The most distinctive residue of this site is an aspartate near the end of a helix, followed one helical turn later by a second aspartate, so that a patch of negative charge lies beside a more greasy groove. It belongs to a bacterial 6-carboxy-5,6,7,8-tetrahydropterin synthase, or possibly to one domain of it.

Target sequence: MPYELKIETAFAAAHNLLNYCGQCENLHGHNWKIEIYVQGSELDKSGMLIDFKILKDHTNTILDVLDHTYLNELPIFTDKSPSSELIAEYIFIELEKMLSELPVQVKKIVAWESEKAAASFFR

The aspartate is D64 and its neighbour D67, with D57 further back on the helix. T61, I62 and V65 lead from this charged patch towards Y90, E94 and M98 on a second helix, while a loop containing L74, P75, I76 and T78 closes another side. The binder was a nanobody, numbered here sequentially along the chain.

Starting binder sequence: QVQLVESGGGLVQPGGRLRLSCAASGFTFIRSLMQWYRQSPGTERELVAAIIVYLGATDYGDSVKGRFTISRDNAKTTVYLEMNSLKPEDTATYYCSAKQRGKRYWGRGTQVTVSS

Structure prediction before any mutation:
Amino acid sequence: MPYELKIETAFAAAHNLLNYCGQCENLHGHNWKIEIYVQGSELDKSGMLIDFKILKDHTNTILDVLDHTYLNELPIFTDKSPSSELIAEYIFIELEKMLSELPVQVKKIVAWESEKAAASFFR
Amino acid sequence: QVQLVESGGGLVQPGGRLRLSCAASGFTFIRSLMQWYRQSPGTERELVAAIIVYLGATDYGDSVKGRFTISRDNAKTTVYLEMNSLKPEDTATYYCSAKQRGKRYWGRGTQVTVSS
């Protein structure tokens, strides 16, 4: 697919990792930087794969629920460890659903839990 | 300005049913976590049910699982709480809450009384 778009955004939240021994077993917070890659081969009549405003609006619908929360208490993470991996997967799956009517694909979601550590989800 | 207006409370016999509504305005409803809380005098507020509006994903407090159902109507920006098999222990003021990007808003509450 010849075209790829990238956006970056962020949210801050707290979490616990279930069944983990160490510092992450206790409540702590991160500022997650989120990178979103979408791809496709079909441009609209304005020459865009997707309008960045539309992509950002869908992304914000997902992230506004996560931002400034205790992730473990959200319905989507019931009985799950809301790790950076699961956060990336959640964003991927939900954005994929929101874009399903458009000729674009979510390529990859990258969730940076710090400046030097990230988890990705892709198909 | 954010508004959350609860309705549908009242007096009901044990085993009865009620449906609460929460009409929401003044924020982006689809991007919110909507919740029902309840509080009896002398107690802390207790989470009853939650829904992620855009997704429809729900969760419930242990004491109400299987008896209560939270739902929403995106067109009316309204959340509902269907309460079945009501018990005297369900007697409380029920509050609608909206949470978006760390800001939490509360309605004024509606009274539910379960008594013979």
């Amino acid at each position: 697919m010849p075209y790829e778009l990238k956006i970056e955004t962020a949210f801050a939240a707290a979490h616990n990792l279930l069944n983990y021994c160490g510092q992450c077993e206790n409540l702590h917070g991160h500022n997650w930087k989120i990178e979103i890659y979408v791809q496709g081969s079909e441009l609209d009549k304005s020459g865009m794969l997707i309008d960045f405003k539309i992509l950002k609006d869908h992304t914000n619908t997902i992230l506004d629920v996560l931002d400034h929360t205790y992730l473990n208490e959200l319905p989507i993470f019931t009985d799950k460890s809301p790790s950076s991996e699961l956060i990336a997967e959640y964003i991927f799956i939900e954005l994929e659903k929101m874009l399903s009517e458009l000729p674009v694909q979510v390529k990859k979601i990258v969730a940076w839990e710090s400046e030097k550590a990230a988890a990705s989800f892709f198909r | 300005q954010v508004q959350l207006v609860e309705s549908g409370g009242g007096l009901v016999q044990p085993g009865g049913r009620l449906r609460l509504s929460c009409a929401a305005s003044g924020f982006t409803f689809i991007r919110s976590l909507m919740q029902w809380y309840r509080q009896s005098p002398g107690t802390e507020r207790e989470l009853v049910a939650a829904i992620i509006v855009y997704l429809g994903a729900t969760d419930y407090g242990d004491s109400v699982k299987g008896r209560f159902t939270i739902s929403r109507d995106n067109a009316k920006t309204t959340v509902y709480l269907e309460m079945n098999s009501l018990k005297p222990e369900d007697t409380a003021t029920y509050y609608c809450s909206a949470k978006q990007r760390g800001k939490r808003y509360w309605g004024r509450g509606t009274q539910v009384t379960v008594s013979s």

In the starting model, the binder's R31 (CDR1) and R101 (CDR3) both formed salt bridges with D64. Y54, I52 and D59 from CDR2 covered the groove and the loop. Structures and outcomes alike were computed, not measured, so every gain or loss below is a prediction.

Trial 1 made the mutation R to N at position 31, in CDR1, and it was predicted to destabilize the complex. In the starting design, R31 formed salt bridges with the target's D57 and D64, lay against N60, T61 and D64, and hydrogen-bonded to T61. No reliable binding arrangement was predicted for N31, so its contacts cannot be listed. Asparagine is polar but uncharged, and the loss of positive charge beside two aspartates probably accounts for the result. R31 was retained.

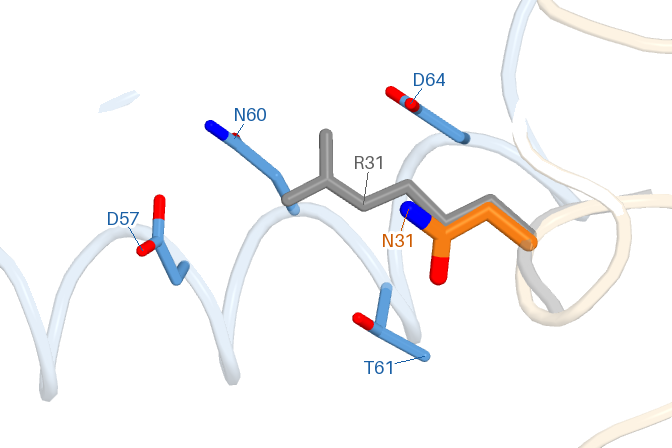
In this close-up of R to N at position 31, with the variant laid onto the earlier pose, the old side chain is gray, the new one orange and the target's D57, N60, T61 and D64 blue. The close-ups each come from a single predicted structure, whose polar contacts are dashed; the text goes by what most predictions agree on, which may be fewer bonds.

In trial 2 the mutation was Y to I at position 54, in CDR2, and computed binding went down. Y54 had lain in the groove against T61, I62, V65, E94 and M98, with a hydrogen bond to Y90. The model of I54 was too uncertain to show what replaced these contacts. Isoleucine is also hydrophobic, so greasiness alone was apparently not enough here, though the contacts do not say which lost feature mattered. The starting design remained the best design so far.

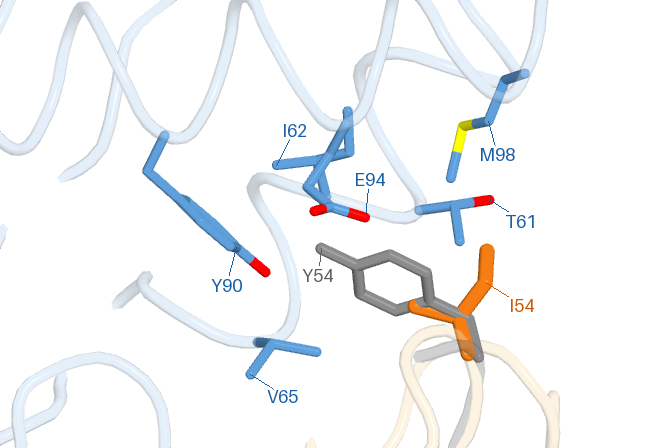
Y to I at position 54, with the variant laid onto the earlier pose, near the target's T61, I62, V65, Y90, E94 and M98.

Trial 3 returned to position 31 with R to T, a mutation that was expected to hurt binding. The arginine's salt bridges to D57 and D64 were again at stake, along with its hydrogen bond to T61, and again the variant gave no trustworthy pose. Threonine is small and neutral, so it could not have restored the charge pairing, which is the likeliest reason. R31 stayed in place.

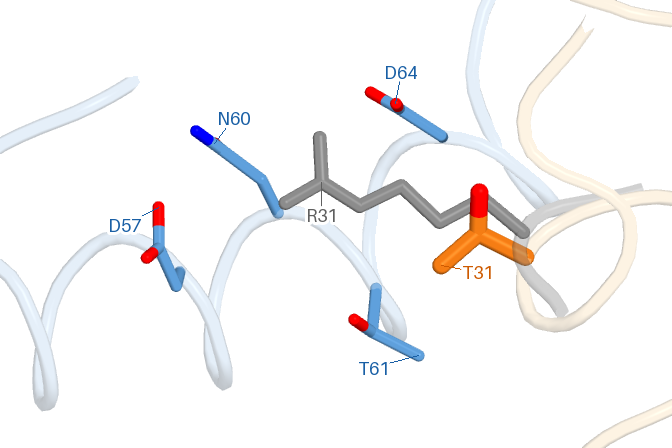
R to T at position 31, with the variant laid onto the earlier pose, near the target's D57, N60, T61 and D64.

Trial 4 tested G to K at position 102, in CDR3, and the mutation was predicted to stabilize the complex. G102 had made only a backbone-to-backbone hydrogen bond with D67. That bond was absent from the new model, where K102 instead lay against H68. Nearby, the binder's K99 gained side-chain hydrogen bonds to the backbone of D67 and H68 and a contact with T69, while L55 lost its contact with E94. Added positive charge near D67 may have helped, but the contacts cannot separate the effect of K102 itself from the rearrangement of K99. The design carrying K102 became the best design so far.

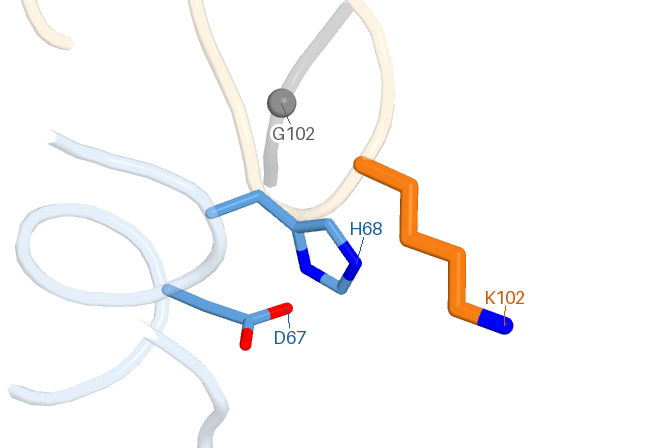
G to K at position 102, near the target's D67 and H68.

For trial 5 the mutation was R to P at position 31, and it was predicted to destabilize the complex strongly. In the K102 design, R31 kept both salt bridges and its side chain also hydrogen-bonded to the backbone of D57. With P31, the predicted interface could no longer be trusted. Proline has neither a charge nor a polar side chain to offer the aspartates, which plausibly explains the loss. The K102 design was kept.

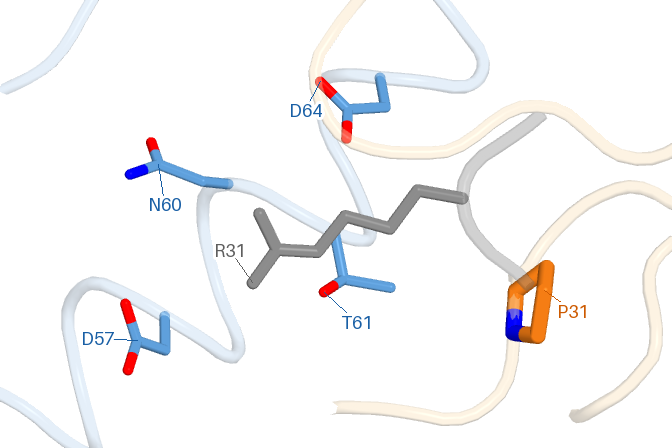
R to P at position 31, near the target's D57, N60, T61 and D64.

Trial 6 replaced D with Y at position 59, in CDR2, and was expected to hurt. D59 had touched P75 and hydrogen-bonded to T78 on the target's loop. Y59 yielded no dependable pose, so the fate of those contacts is unknown. A bulky aromatic ring is a poor substitute for a small acidic side chain in a polar contact, and that may be the cause. D59 was retained.

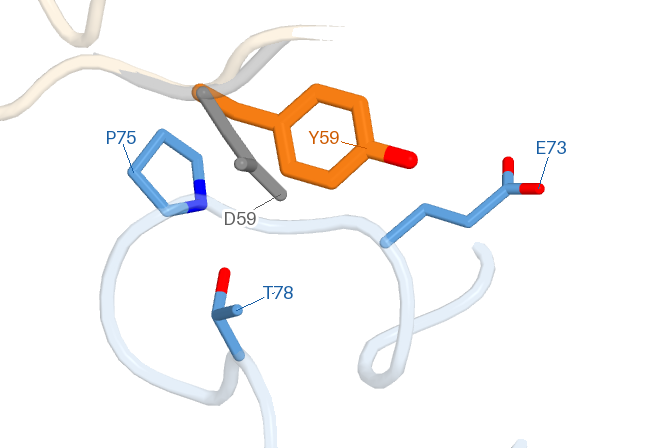
D to Y at position 59, near the target's E73, P75 and T78.

Trial 7 examined I to Q at position 52, also in CDR2, and computed binding went down sharply. I52 had rested against V65, P75 and I76, a hydrophobic cluster where the groove meets the loop. The variant's placement on the target could not be predicted with confidence. Glutamine puts a polar group where the surroundings are greasy, a likely reason for the large penalty. I52 stayed.

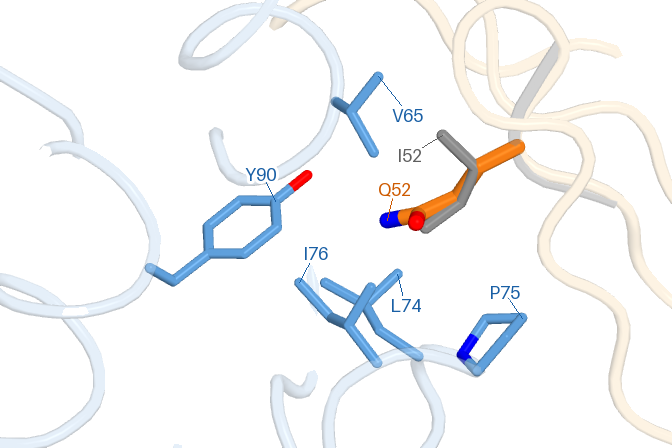
I to Q at position 52, with the variant laid onto the earlier pose, near the target's V65, L74, P75, I76 and Y90.

Trial 8 carried T to V at position 58, and computed binding was essentially unchanged. T58 made only a marginal contact with P75, and V58 did the same. The two side chains are similar in size, and at the rim of the interface the exchange of a hydroxyl for a methyl seems to matter little. The mutation was not carried forward.

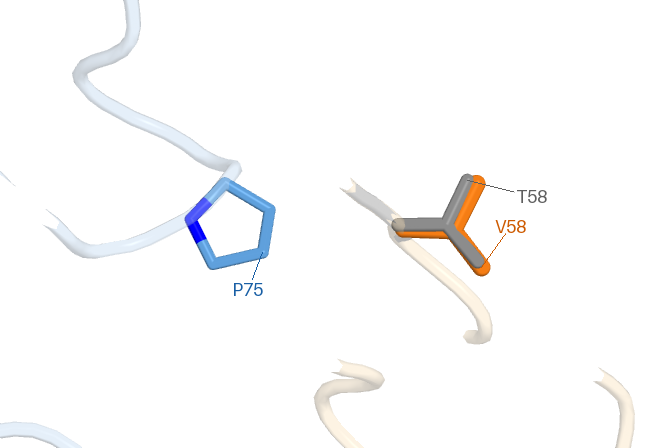
T to V at position 58, near the target's P75.

Trial 9 placed D at position 54 instead of Y, and the mutation was predicted to destabilize the complex strongly. Y54 still spanned T61, I62, V65 and M98 and hydrogen-bonded to Y90. No firm model of the D54 interface emerged. A short, charged side chain is ill suited to a largely hydrophobic groove, and the nearby acidic E94 would not welcome it. Y54 was kept.

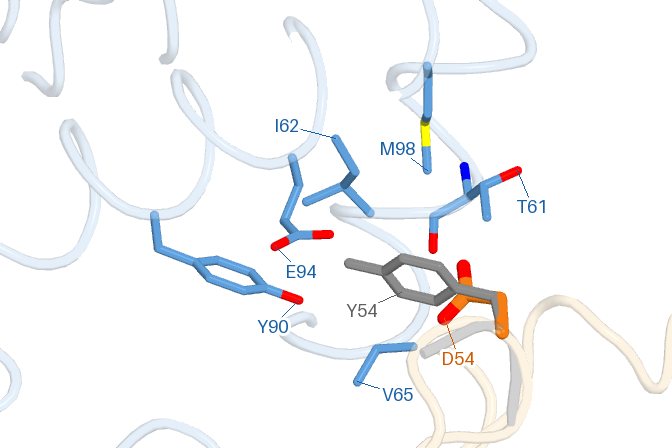
Y to D at position 54, with the variant laid onto the earlier pose, near the target's T61, I62, V65, Y90, E94 and M98.

In trial 10, R to Y at position 101, in CDR3, was expected to hurt badly. R101 had formed salt bridges with D64 and D67, and its side chain hydrogen-bonded to the backbone of A10, while its own backbone paired with that of D64. The tyrosine variant could not be docked convincingly. Tyrosine is large and polar but neutral, so the missing charge is the probable culprit. R101 remained.

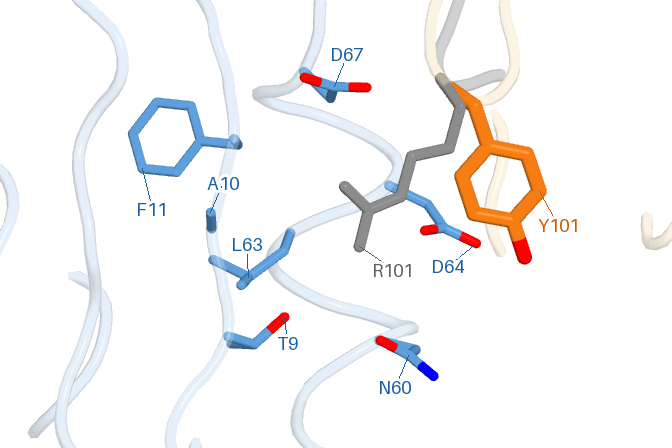
R to Y at position 101, with the variant laid onto the earlier pose, near the target's T9, A10, F11, N60, L63, D64 and D67.

Trial 11 exchanged K for L at position 99, and computed binding fell by a large margin. The side chain of K99 had hydrogen-bonded to the backbone of D67 and H68 and lain against H68 and T69. The pose of L99 was unreliable. Leucine cannot form such hydrogen bonds, which suggests that they were worth keeping. The K102 design was still the best design so far.

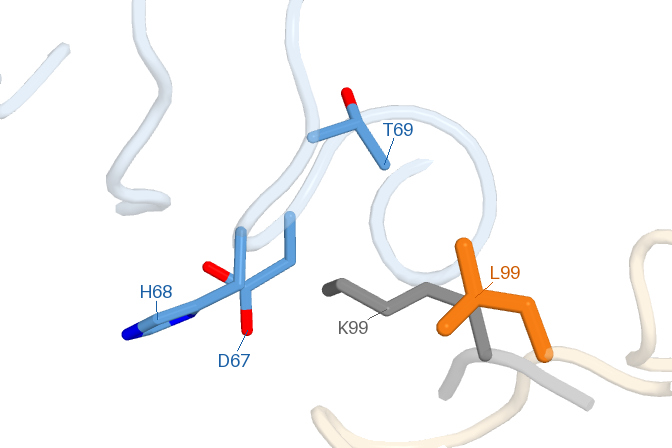
K to L at position 99, near the target's D67, H68 and T69.

Trial 12 introduced L to N at position 55, in CDR2, and the mutation was predicted to stabilize the complex by a large margin. L55 had only grazed I76, Y90 and E94, whereas N55 hydrogen-bonded to both Y90 and E94. A polar side chain appears to suit these polar neighbours better than a greasy one. N55 joined K102 in the best design so far.

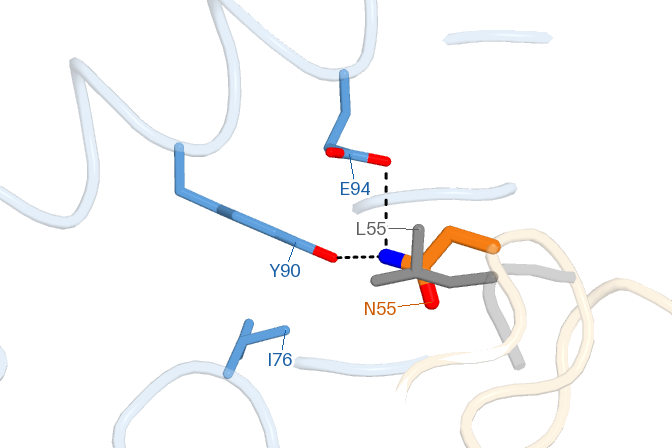
L to N at position 55, near the target's I76, Y90 and E94.

Trial 13 set L in place of Y at position 54, and binding was predicted to hold about level. L54 kept contact with T61 and I62 but lost V65, E94, M98 and the hydrogen bond to Y90. Elsewhere, R31 gained a hydrogen bond to T61 and N55 a contact with E94. These gains may have offset the losses. The mutation was not adopted.

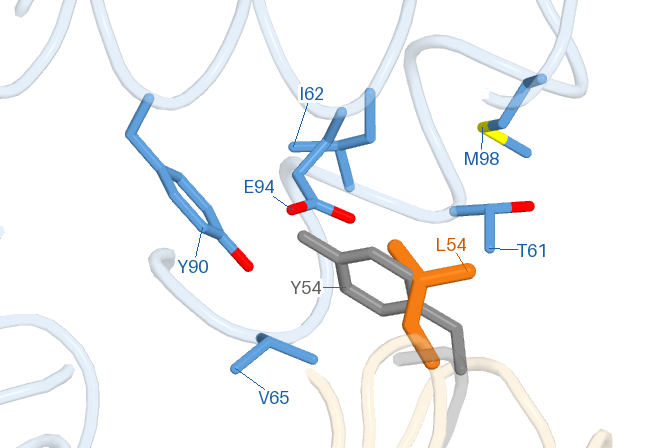
Y to L at position 54, near the target's T61, I62, V65, Y90, E94 and M98.

Trial 14 tried Y to D at position 54 again, now alongside N55, and it was predicted to destabilize the complex strongly. This time a pose was available: D54 had given up the groove and the bond to Y90, keeping only a faint touch on M98. The likely reason is unchanged, a small charged group facing a mostly hydrophobic surface. Y54 was retained.

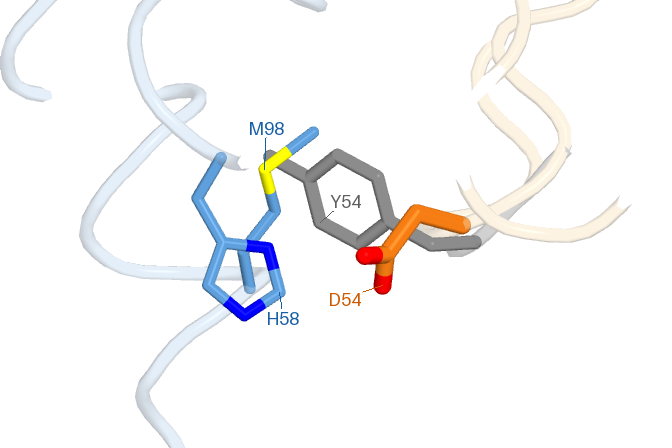
Y to D at position 54, with the old binder laid onto the new pose, near the target's H58 and M98.

Trial 15 brought R to L at position 31, and the mutation was expected to hurt severely. R31 had still bridged D57 and D64 and lain against N60 and T61. The model gave no clear position for L31. Leucine has bulk but no charge, so size alone probably cannot replace arginine here. The design with K102 and N55 stood.

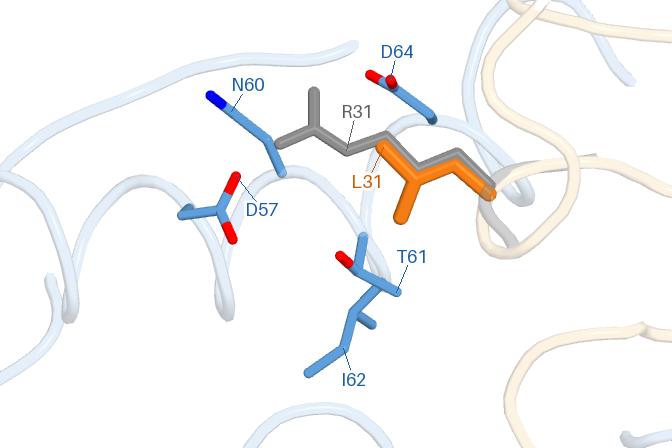
R to L at position 31, with the variant laid onto the earlier pose, near the target's D57, N60, T61, I62 and D64.

Trial 16 changed Y to F at position 54, and computed binding went up. F54 kept the contacts with T61, I62, V65, E94 and M98 but lost the hydrogen bond to Y90, and N55 lost its hydrogen bond to E94. Shedding a polar hydroxyl in a mostly hydrophobic groove may have outweighed both losses. F54 was carried forward.

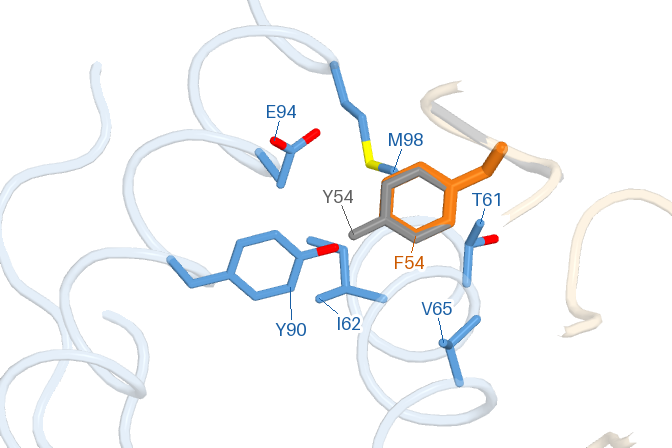
Y to F at position 54, near the target's T61, I62, V65, Y90, E94 and M98.

The best design overall therefore combined K102, N55 and F54, and its computed binding was far better than that of the start.

Final binder sequence: QVQLVESGGGLVQPGGRLRLSCAASGFTFIRSLMQWYRQSPGTERELVAAIIVFNGATDYGDSVKGRFTISRDNAKTTVYLEMNSLKPEDTATYYCSAKQRKKRYWGRGTQVTVSS

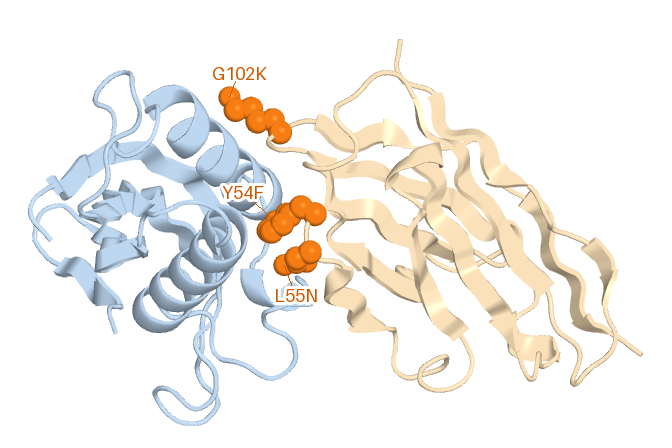
The whole final complex, with the target in pale blue, the binder in pale orange and the side chains that differ from the start as orange spheres.

The predictions favor a binder that answers the target's aspartates with positive charge. Position 31 should stay arginine, facing D57 and D64, since N, T, P and L were all predicted to be worse. Arginine is also favored at position 101, near D64 and D67, although only tyrosine was tried against it. Lysine suits position 99, where leucine was costly, and position 102, where it was preferred to glycine.

In the groove, position 54 favors a large hydrophobic side chain, best of all phenylalanine. Leucine matched tyrosine, isoleucine fell short in an earlier background, and aspartate failed in both backgrounds tested. Position 52 should remain hydrophobic against V65, P75 and I76, and position 55 favors asparagine beside Y90 and E94. Aspartate is best kept at position 59, near T78, at least in preference to tyrosine, while position 58 tolerates either threonine or valine. Above all, the predictions advise against neutralizing the arginines or placing an acid in the groove.